# A nanobody against peptide-methionine (R)-S-oxide reductase

A surface made largely of loops poses a mixed chemical problem: exposed backbone groups need hydrogen-bond partners to replace water, while nonpolar side chains need closely fitting cover. The site considered here, on peptide-methionine (R)-S-oxide reductase from the Parcubacteria group, combines glycine-rich loops with strands bearing aromatic, charged and sulfur-containing residues. All structures are computed, and changes in binding reflect a prediction model's assessment of each interface rather than measurement.

Target sequence: MKKDEELSPDLRRVAREGGTETPGSGKYLHEKAKGMYHCAVCGAELFSSETKFDSGTGWPSFTEPVNLEQIELRDDSSEGMQRTEIRCKNCGAHLGHVFNDLPDGKAGKRYCINSVCLDLEKKD

Starting nanobody: EVQLVESGGGLVQPGRSLTLSCAASGFTFSNYDMGWYRQAPGKQRELVAAIGDTTGRYADSVKGRFTISRDNAKNSIYLQMNSLRPEDTALYYCAATRGTSMYLYWGQGTQVTVSS

Backbone model:
């Protein structure tokens, strides 16, 4: 687990202060390599590349985490909106938000994640 | 009440230019990231361009042809579309997000049709 002083300014702003990277700016937005996405703060396994998809929103999106025990979901009523915040359960890092808007009538959730909070461990 | 109103769409010939505008109200405009999205028939809505402070970011399919800009004094963003192609035909939406939310406020859209 990285100490707060070891975090880059962008990672600290998002993971500890609840910021959001600008749409279209994330390093993994168009990433297609297979592998495991880890929490950039603590290294916990969070998302598999196999559930990553292009949502068109400008942020990396996943249909599910590797398991629900790795994340914490919290109600977020800020700005008069009802959203669900996603945190890394191991270290409390803010990761992003989850929405119920999968295309094509599919049941399930879109996990909308800030790239800066992830480190990709590429397979092979 | 948040409102985003797009304008400037229309029918144009390939190779021509068009400028889209989006007027915003109901929020402190300078605190929001802004973007243009488009949806062609039968396709998923996709990000075309986004702007935070001053630097635009673009989808690969439009780089070098499209330019996003914002004017905070007029609560507006613009999309300058040059060298238009038939594949740019779509309904174009203005969108806004606050830097802490990932939630997108949407306009109603303006149609751009590129055809001979």
């Amino acid at each position: 687990m990285k100490k707060d002083e070891e975090l880059s300014p962008d990672l600290r702003r998002v993971a500890r202060e609840g910021g959001t990277e600008t749409p279209g700016s994330g390093k993994y937005l168009h990433e297609k390599a297979k592998g495991m996405y880890h929490c950039a703060v603590c290294g916990a396994e969070l998302f598999s590349s196999e559930t990553k998809f292009d949502s068109g929103t400008g942020w990396p999106s996943f249909t599910e985490p590797v398991n629900l025990e790795q994340i914490e979901l919290r109600d977020d009523s800020s700005e008069g909106m009802q959203r669900t915040e996603i945190r890394c359960k191991n270290c409390g890092a803010h990761l992003g938000h989850v929405f119920n808007d999968l295309p094509d009538g599919k049941a399930g959730k879109r996990y909308c994640i800030n790239s800066v909070c992830l480190d990709l461990e590429k397979k092979d | 009440e948040v409102q985003l109103v797009e304008s400037g769409g229309g029918l144009v010939q390939p190779g021509r230019s068009l400028t889209l505008s989006c007027a915003a109200s109901g929020f402190t405009f300078s605190n929001y990231d802004m973007g243009w999205y488009r949806q062609a028939p039968g396709k998923q809505r996709e990000l075309v361009a986004a702007i935070g402070d001053t630097t635009g970011r673009y989808a690969d399919s439009v780089k070098g042809r499209f330019t996003i800009s914002r004017d905070n004094a007029k609560n507006s963003i613009y999309l300058q579309m040059n060298s238009l192609r038939p594949e740019d035909t779509a309904l174009y939406y203005c969108a806004a997000t606050r830097g802490t939310s990932m939630y997108l406020y949407w306009g109603q859209g303006t149609q751009v049709t590129v055809s001979s």

Numbering is sequential along each chain, without an antibody scheme. The nanobody initially contacts the target through all three complementarity-determining regions (CDRs) and several framework residues. Edits are always in the binder, and each variant is built from and compared with the parent sequence, the best design so far.

## p.Gly99Arg/p.Thr100Ser

In CDR3, Gly99 hydrogen-bonds through its backbone to target Thr20, while Thr100 only grazes target Gly18, Thr20, Arg83 and His97. Substituting arginine and serine probably impairs binding severely, according to the model. No reliable pose emerges, so neither edit can be singled out, and the parent sequence stays.

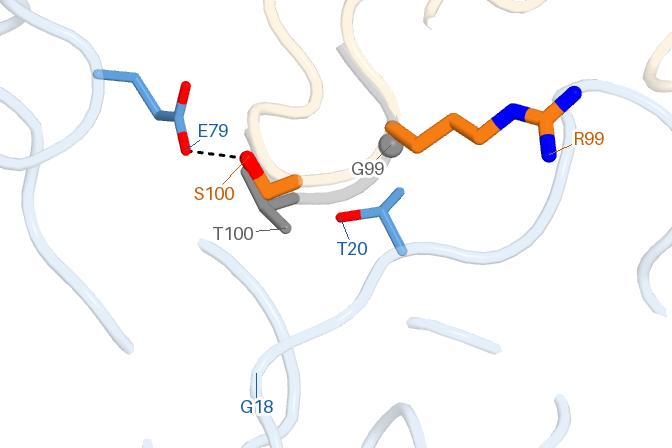
Edits p.Gly99Arg/p.Thr100Ser near target Gly18, Thr20 and Glu79, with old side chains gray, new ones orange and target residues blue. Each close-up shows one of several predicted models, with close polar atoms joined by dashes; the description keeps to bonds found in a majority of the models.

## p.Ser101Tyr

Tyrosine replaces CDR3 Ser101, whose backbone hydrogen-bonds to target His97. The predicted consequence is greatly weakened binding. The model cannot place the nanobody with confidence; the loop, in this sequence context, may not accommodate the ring.

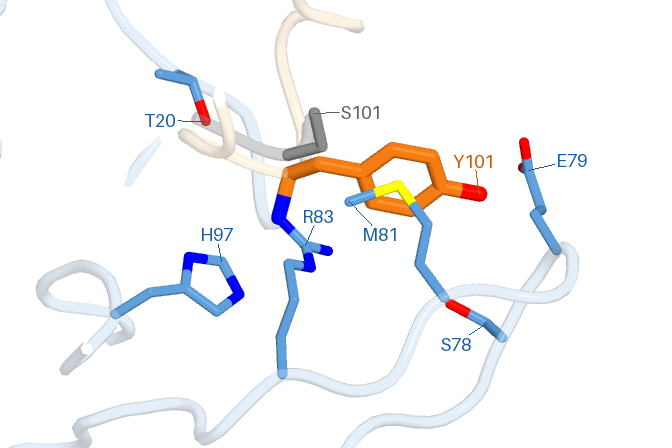
Edit p.Ser101Tyr with target Met81, Arg83 and His97.

## p.Asp33Gly

Asp33 in CDR1 hydrogen-bonds to target Thr22 and rests against both it and Pro23. Versus the parent sequence, the glycine variant is predicted to bind far worse. Its placement is uncertain, plausibly because removing the side chain removes a polar anchor.

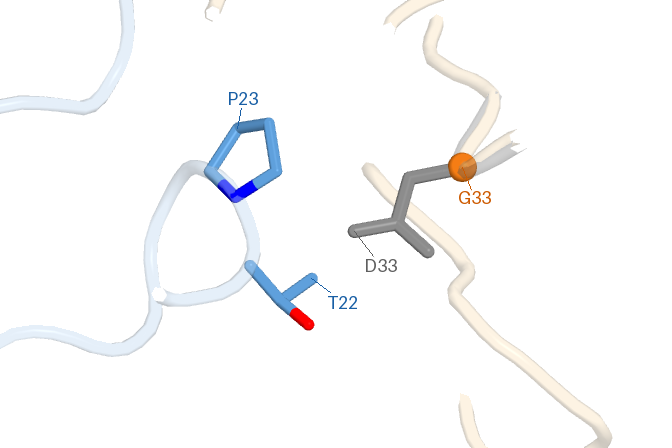
Edit p.Asp33Gly, laid onto the parent pose, with target Thr22 and Pro23.

## p.Arg57Gly/p.Gly99Met/p.Tyr103Trp

CDR2 Arg57 lies against target Gly24 and Ser25; in CDR3, Gly99 bonds to target Thr20 and Tyr103 covers target Met81. Per the model, binding after these three edits moves sharply downward. With no dependable complex, the effect of shortening one side chain cannot be separated from that of enlarging two.

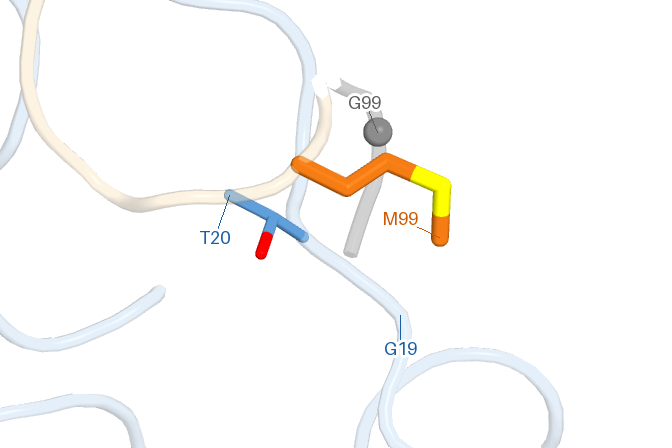
Edit p.Gly99Met beside target Gly19 and Thr20.

## p.Asp33Gly/p.Ser101Lys/p.Tyr105Lys

Glycine replaces Asp33, the partner of target Thr22, while lysines replace Ser101, bonded to target His97, and CDR3 Tyr105, which skims target Met81. The combination is expected to impair binding heavily. No clear pose results, and losing Asp33 may suffice to explain this, given its effect alone.

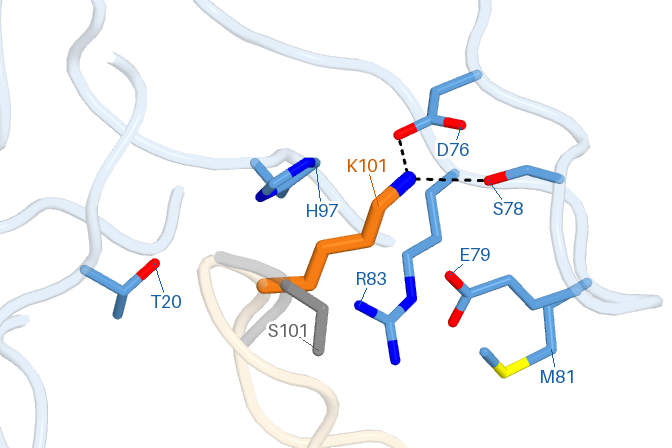
Edit p.Ser101Lys with target Asp76, Glu79, Arg83 and His97.

## p.Thr97Phe/p.Arg98Tyr/p.Ser101Gln

These CDR3 edits replace Thr97, seated against target Pro23 and Trp59; Arg98, salt-bridged to target Glu79; and Ser101, beside target His97. The computed consequence is much weaker binding. The geometry is unresolved, leaving crowding by phenylalanine and loss of the charge pair as possibilities only.

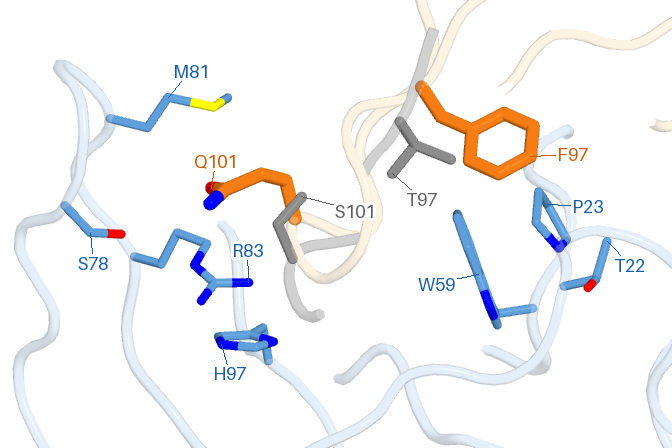
Edits p.Thr97Phe/p.Ser101Gln with target Pro23, Trp59, Arg83 and His97.

## p.Ala50Leu/p.Thr97Phe/p.Arg98His

Larger residues replace CDR2 Ala50 and CDR3 Thr97, which both touch target Pro23, and histidine replaces Arg98 opposite target Glu79. Against the parent sequence, this variant binds far worse in the model. It has no convincing pose, perhaps because there is little room around the target proline.

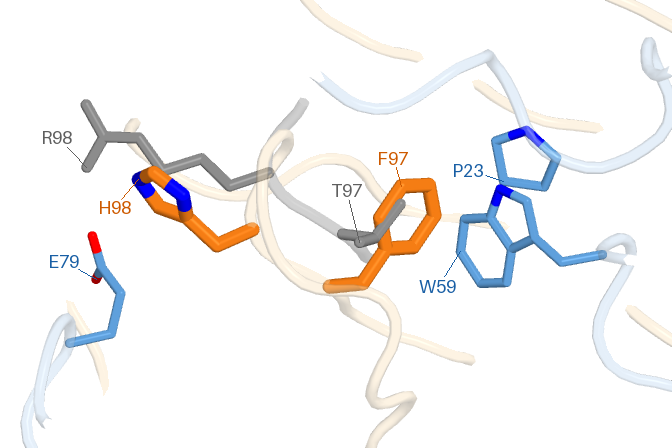
Edits p.Thr97Phe/p.Arg98His with target Pro23, Trp59 and Glu79.

## p.Thr97Gln

Here the sole edit puts glutamine in place of Thr97, next to target Pro23 and Trp59. Modelled binding falls steeply. No trustworthy structure is obtained, but the result suggests that compact threonine fits against these two rings as longer side chains do not. The starting design remains the parent sequence.

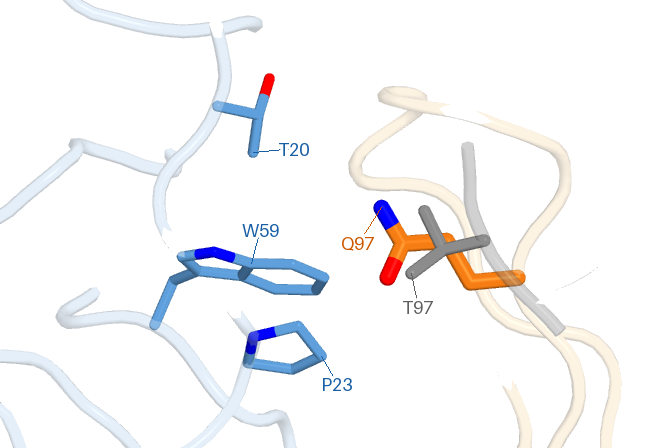
Edit p.Thr97Gln with target Thr20, Pro23 and Trp59.

## p.Arg57Asn/p.Thr100Ser

Asparagine replaces Arg57, which lies along target Gly24 and Ser25, and serine replaces the lightly engaged Thr100. By prediction, the pair probably improves binding. Asn57 keeps contact with target Gly24 and hydrogen-bonds to the backbone of target Pro23, while Ser100 bonds to target Glu79. Either new bond could contribute, and both edits enter the parent sequence.

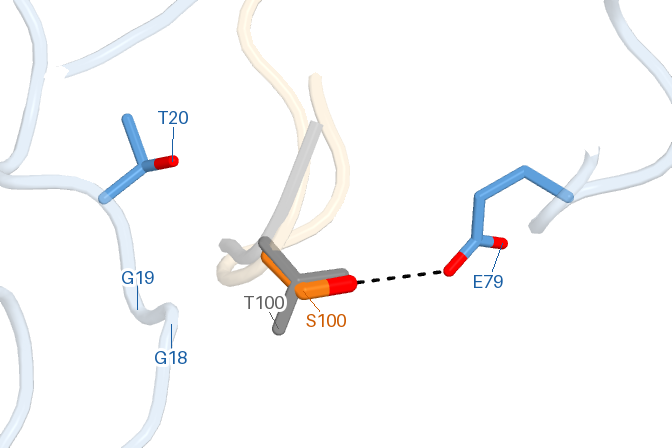
Edit p.Thr100Ser with target Gly18, Gly19, Thr20 and Glu79.

## p.Arg98Lys/p.Ser101Trp/p.Met102Ser

Arg98 pairs with target Glu79, Ser101 now only brushes the surface, and CDR3 Met102 nestles among target Thr20, Trp59, Gly96, Phe99, Cys112, Ile113 and Asn114. The predicted consequence of replacing all three is drastically weakened binding. No reliable complex forms in the model; emptying the methionine's pocket is a likely cause, though it is not isolated.

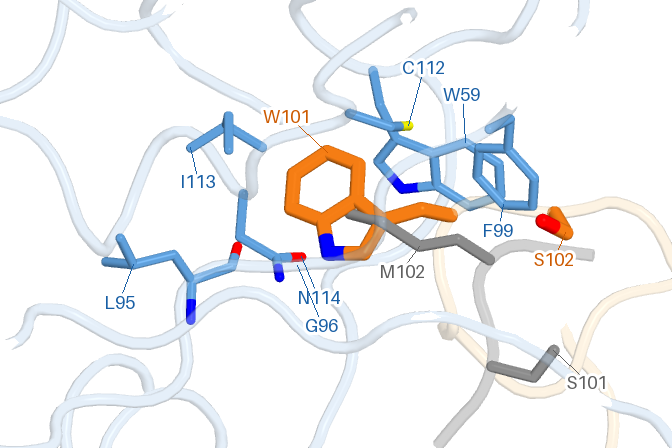
Edits p.Ser101Trp/p.Met102Ser, laid onto the parent pose, with target Trp59, Phe99 and Cys112.

## p.Leu104Phe/p.Tyr105Arg

In CDR3, Leu104 sits against target Thr57 and Trp59, and Tyr105 grazes target Met81. Versus the parent sequence, the edited nanobody is predicted to bind worse. Phe104 retains only target Trp59, Arg105 finds no stable partner, and binder Asn57 trades its hydrogen bond for contact with target Ser25. A flat ring may fit less well than branched leucine, although arginine could also contribute.

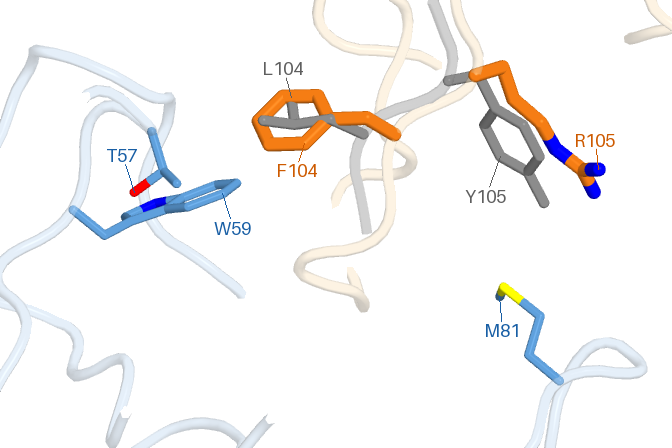
Edits p.Leu104Phe/p.Tyr105Arg with target Thr57, Trp59 and Met81.

## p.Arg98Pro/p.Gly99Arg/p.Ser101Tyr

The residues replaced are Arg98, salt-bridged to target Glu79; Gly99, bonded to target Thr20; and Ser101, loosely touching target Thr20, Glu79 and Arg83. Per the model, binding moves upward, and all three edits are carried forward.

Tyr101 lies against target Arg83 and His97, and Arg99 preserves the backbone-to-backbone bond with target Thr20. Pro98 makes little contact, the salt bridge disappears, and binder Asp33 leaves target Pro23. Both p.Gly99Arg and p.Ser101Tyr occur in earlier variants that fare badly, so context evidently matters. Proline may restrain the loop in a shape that presents the tyrosine, but the parent sequence has also changed.

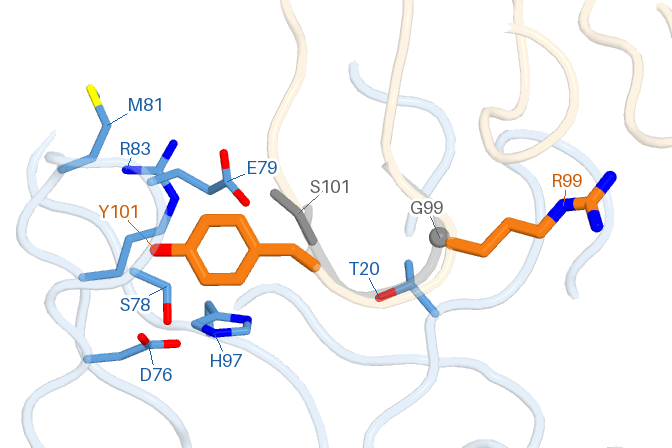
Edits p.Gly99Arg/p.Ser101Tyr with target Thr20, Glu79, Arg83 and His97.

## p.Tyr101Ser/p.Tyr103Pro

Serine and proline replace Tyr101, against target Arg83 and His97, and Tyr103, against target Met81. The pair probably impairs binding, the model indicates. Ser101 hydrogen-bonds to target Thr20 and Arg83, and Pro103 touches target Met81, Arg83 and Phe99. These new contacts apparently fail to compensate for the lost aromatic surface or altered backbone.

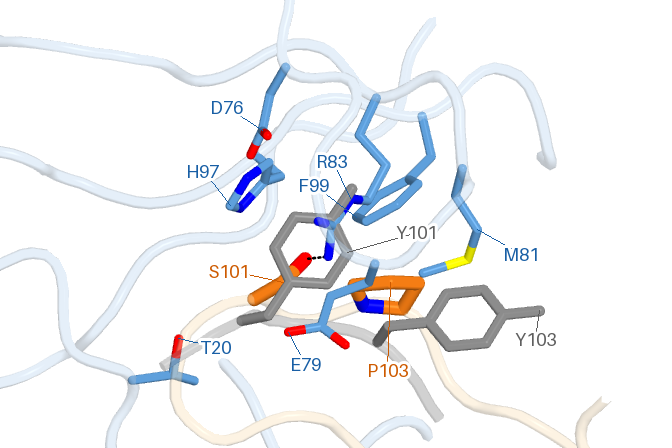
Edits p.Tyr101Ser/p.Tyr103Pro with target Met81, Arg83, His97 and Phe99.

## p.Ser100His/p.Tyr101Val/p.Leu104Asn

Ser100 now skims target Gly18 and Thr20, Tyr101 covers target Arg83 and His97, and Leu104 meets target Thr57 and Trp59. The computed consequence of editing them is weakened binding. His100 stays peripheral and Val101 keeps the tyrosine's partners, but Asn104 scarcely reaches the leucine's. Reduced nonpolar cover of the target tryptophan is one plausible cost.

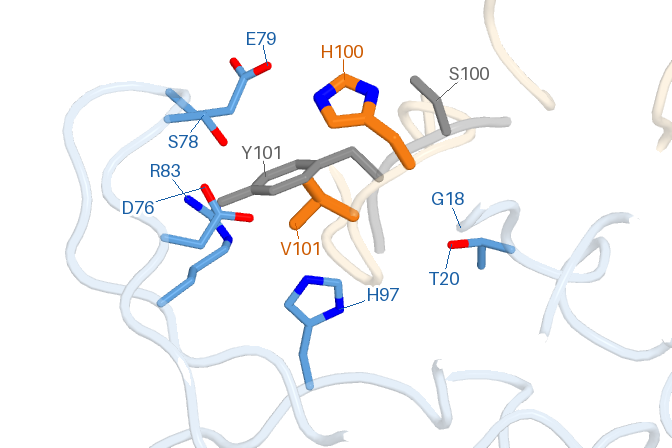
Edits p.Ser100His/p.Tyr101Val with target Gly18, Thr20, Arg83 and His97.

## p.Met102Leu/p.Tyr103Leu

Leucines replace Met102, in the pocket around target Trp59 and Cys112, and Tyr103, on target Met81. Relative to the parent sequence, the variant is expected to bind far worse. Leu102 still occupies the site and bonds through its backbone to target Thr20, but misses target Gly96 and Asn114; Leu103 touches target Met81 and Arg83. Unbranched methionine probably reaches where leucine cannot, although the tyrosine's loss may share responsibility.

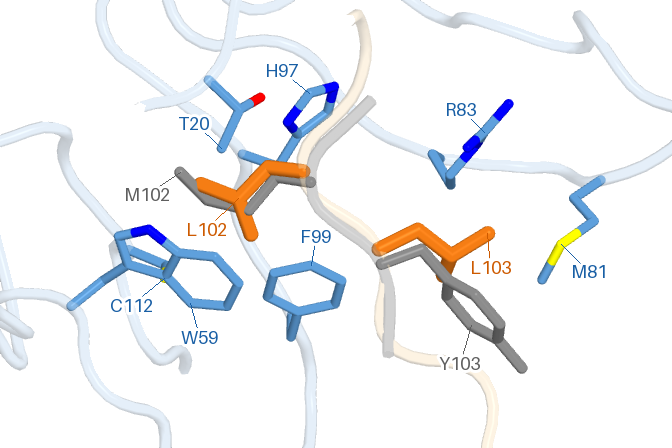
Edits p.Met102Leu/p.Tyr103Leu with target Trp59, Met81, Phe99 and Cys112.

## p.Ser100Thr

This edit restores threonine in place of Ser100, which lightly touches target Gly18 and Thr20. Modelled binding moves upward, and the variant becomes the parent sequence. Thr100 itself remains marginal, but binder Tyr101 gains contact with target Phe99, and the backbone of binder Met102 bonds to target His97. The benefit seems indirect, perhaps arising from β-branching that steadies the loop.

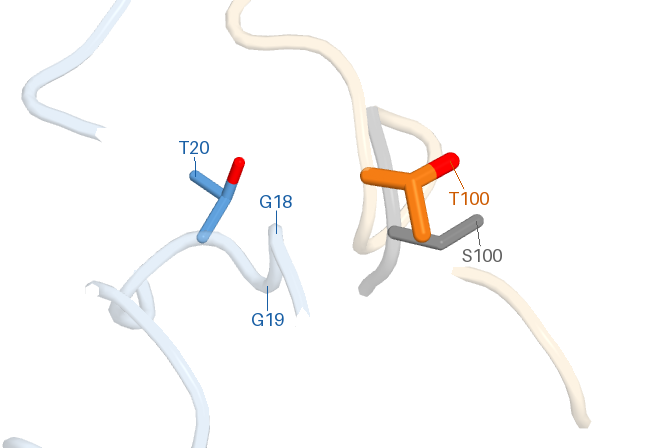
Edit p.Ser100Thr with target Gly18, Gly19 and Thr20.

## p.Tyr103His/p.Tyr105Arg

Tyr103 now rests on target Met81 and Phe99, while Tyr105 brushes that methionine. Substituting histidine and arginine is predicted to impair binding. His103 keeps only target Met81, Arg105 has no lasting contact, and the interactions just gained by binder Tyr101 and Met102 vanish, although the framework gains contacts. The smaller, more polar ring may cover this patch poorly, but p.Tyr105Arg could equally be responsible.

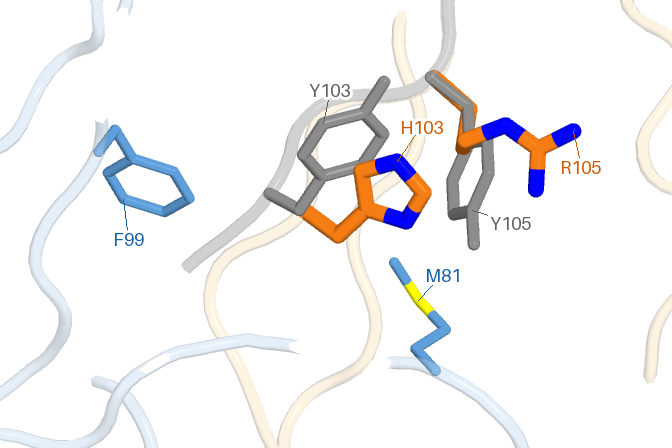
Edits p.Tyr103His/p.Tyr105Arg with target Met81 and Phe99.

## The design carrying p.Arg57Asn/p.Arg98Pro/p.Gly99Arg/p.Ser101Tyr

The best design overall is the p.Ser100Thr variant, which carries these four net edits. Its interface is confidently modelled, and it is predicted to bind far better than the start.

Final sequence: EVQLVESGGGLVQPGRSLTLSCAASGFTFSNYDMGWYRQAPGKQRELVAAIGDTTGNYADSVKGRFTISRDNAKNSIYLQMNSLRPEDTALYYCAATPRTYMYLYWGQGTQVTVSS

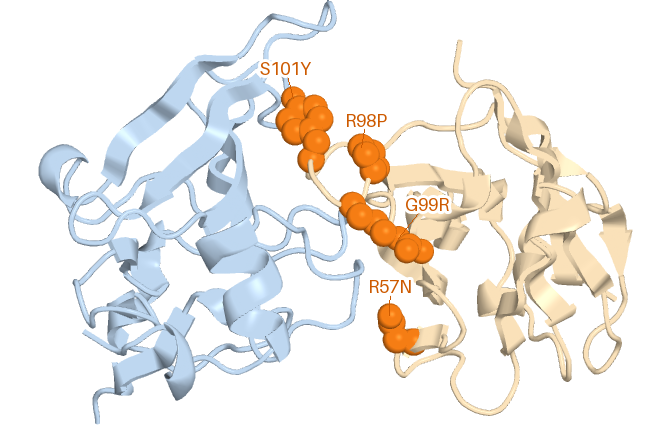
The whole final complex, with the target pale blue, the binder pale orange and side chains differing from the start as orange spheres.

The predictions favor an interface centred on binder Met102, whose flexible side chain reaches among target Trp59, Gly96, Cys112, Ile113 and Asn114. Flanking tyrosines at binder positions 101 and 103 cover target Met81 and Phe99, with the former also meeting target Arg83 and His97. Binder Leu104 supplies aliphatic contact with target Thr57 and Trp59.

Along the target loop from Thr20 to Gly24, the favored binder offers compact packing from Thr97 and Ala50, with hydrogen bonds from Asp33, Asn57 and the backbone of position 99. Pro98, Arg99 and Tyr101 are supported as a set, within which threonine is preferred to serine at 100 and the salt bridge to target Glu79 is dispensable.

The predictions argue most directly against removing the binder's Asp33 side chain or enlarging its Thr97. On evidence from combined edits only, they also disfavor replacing its Met102, Tyr103 or Leu104, or placing a positive charge at position 105.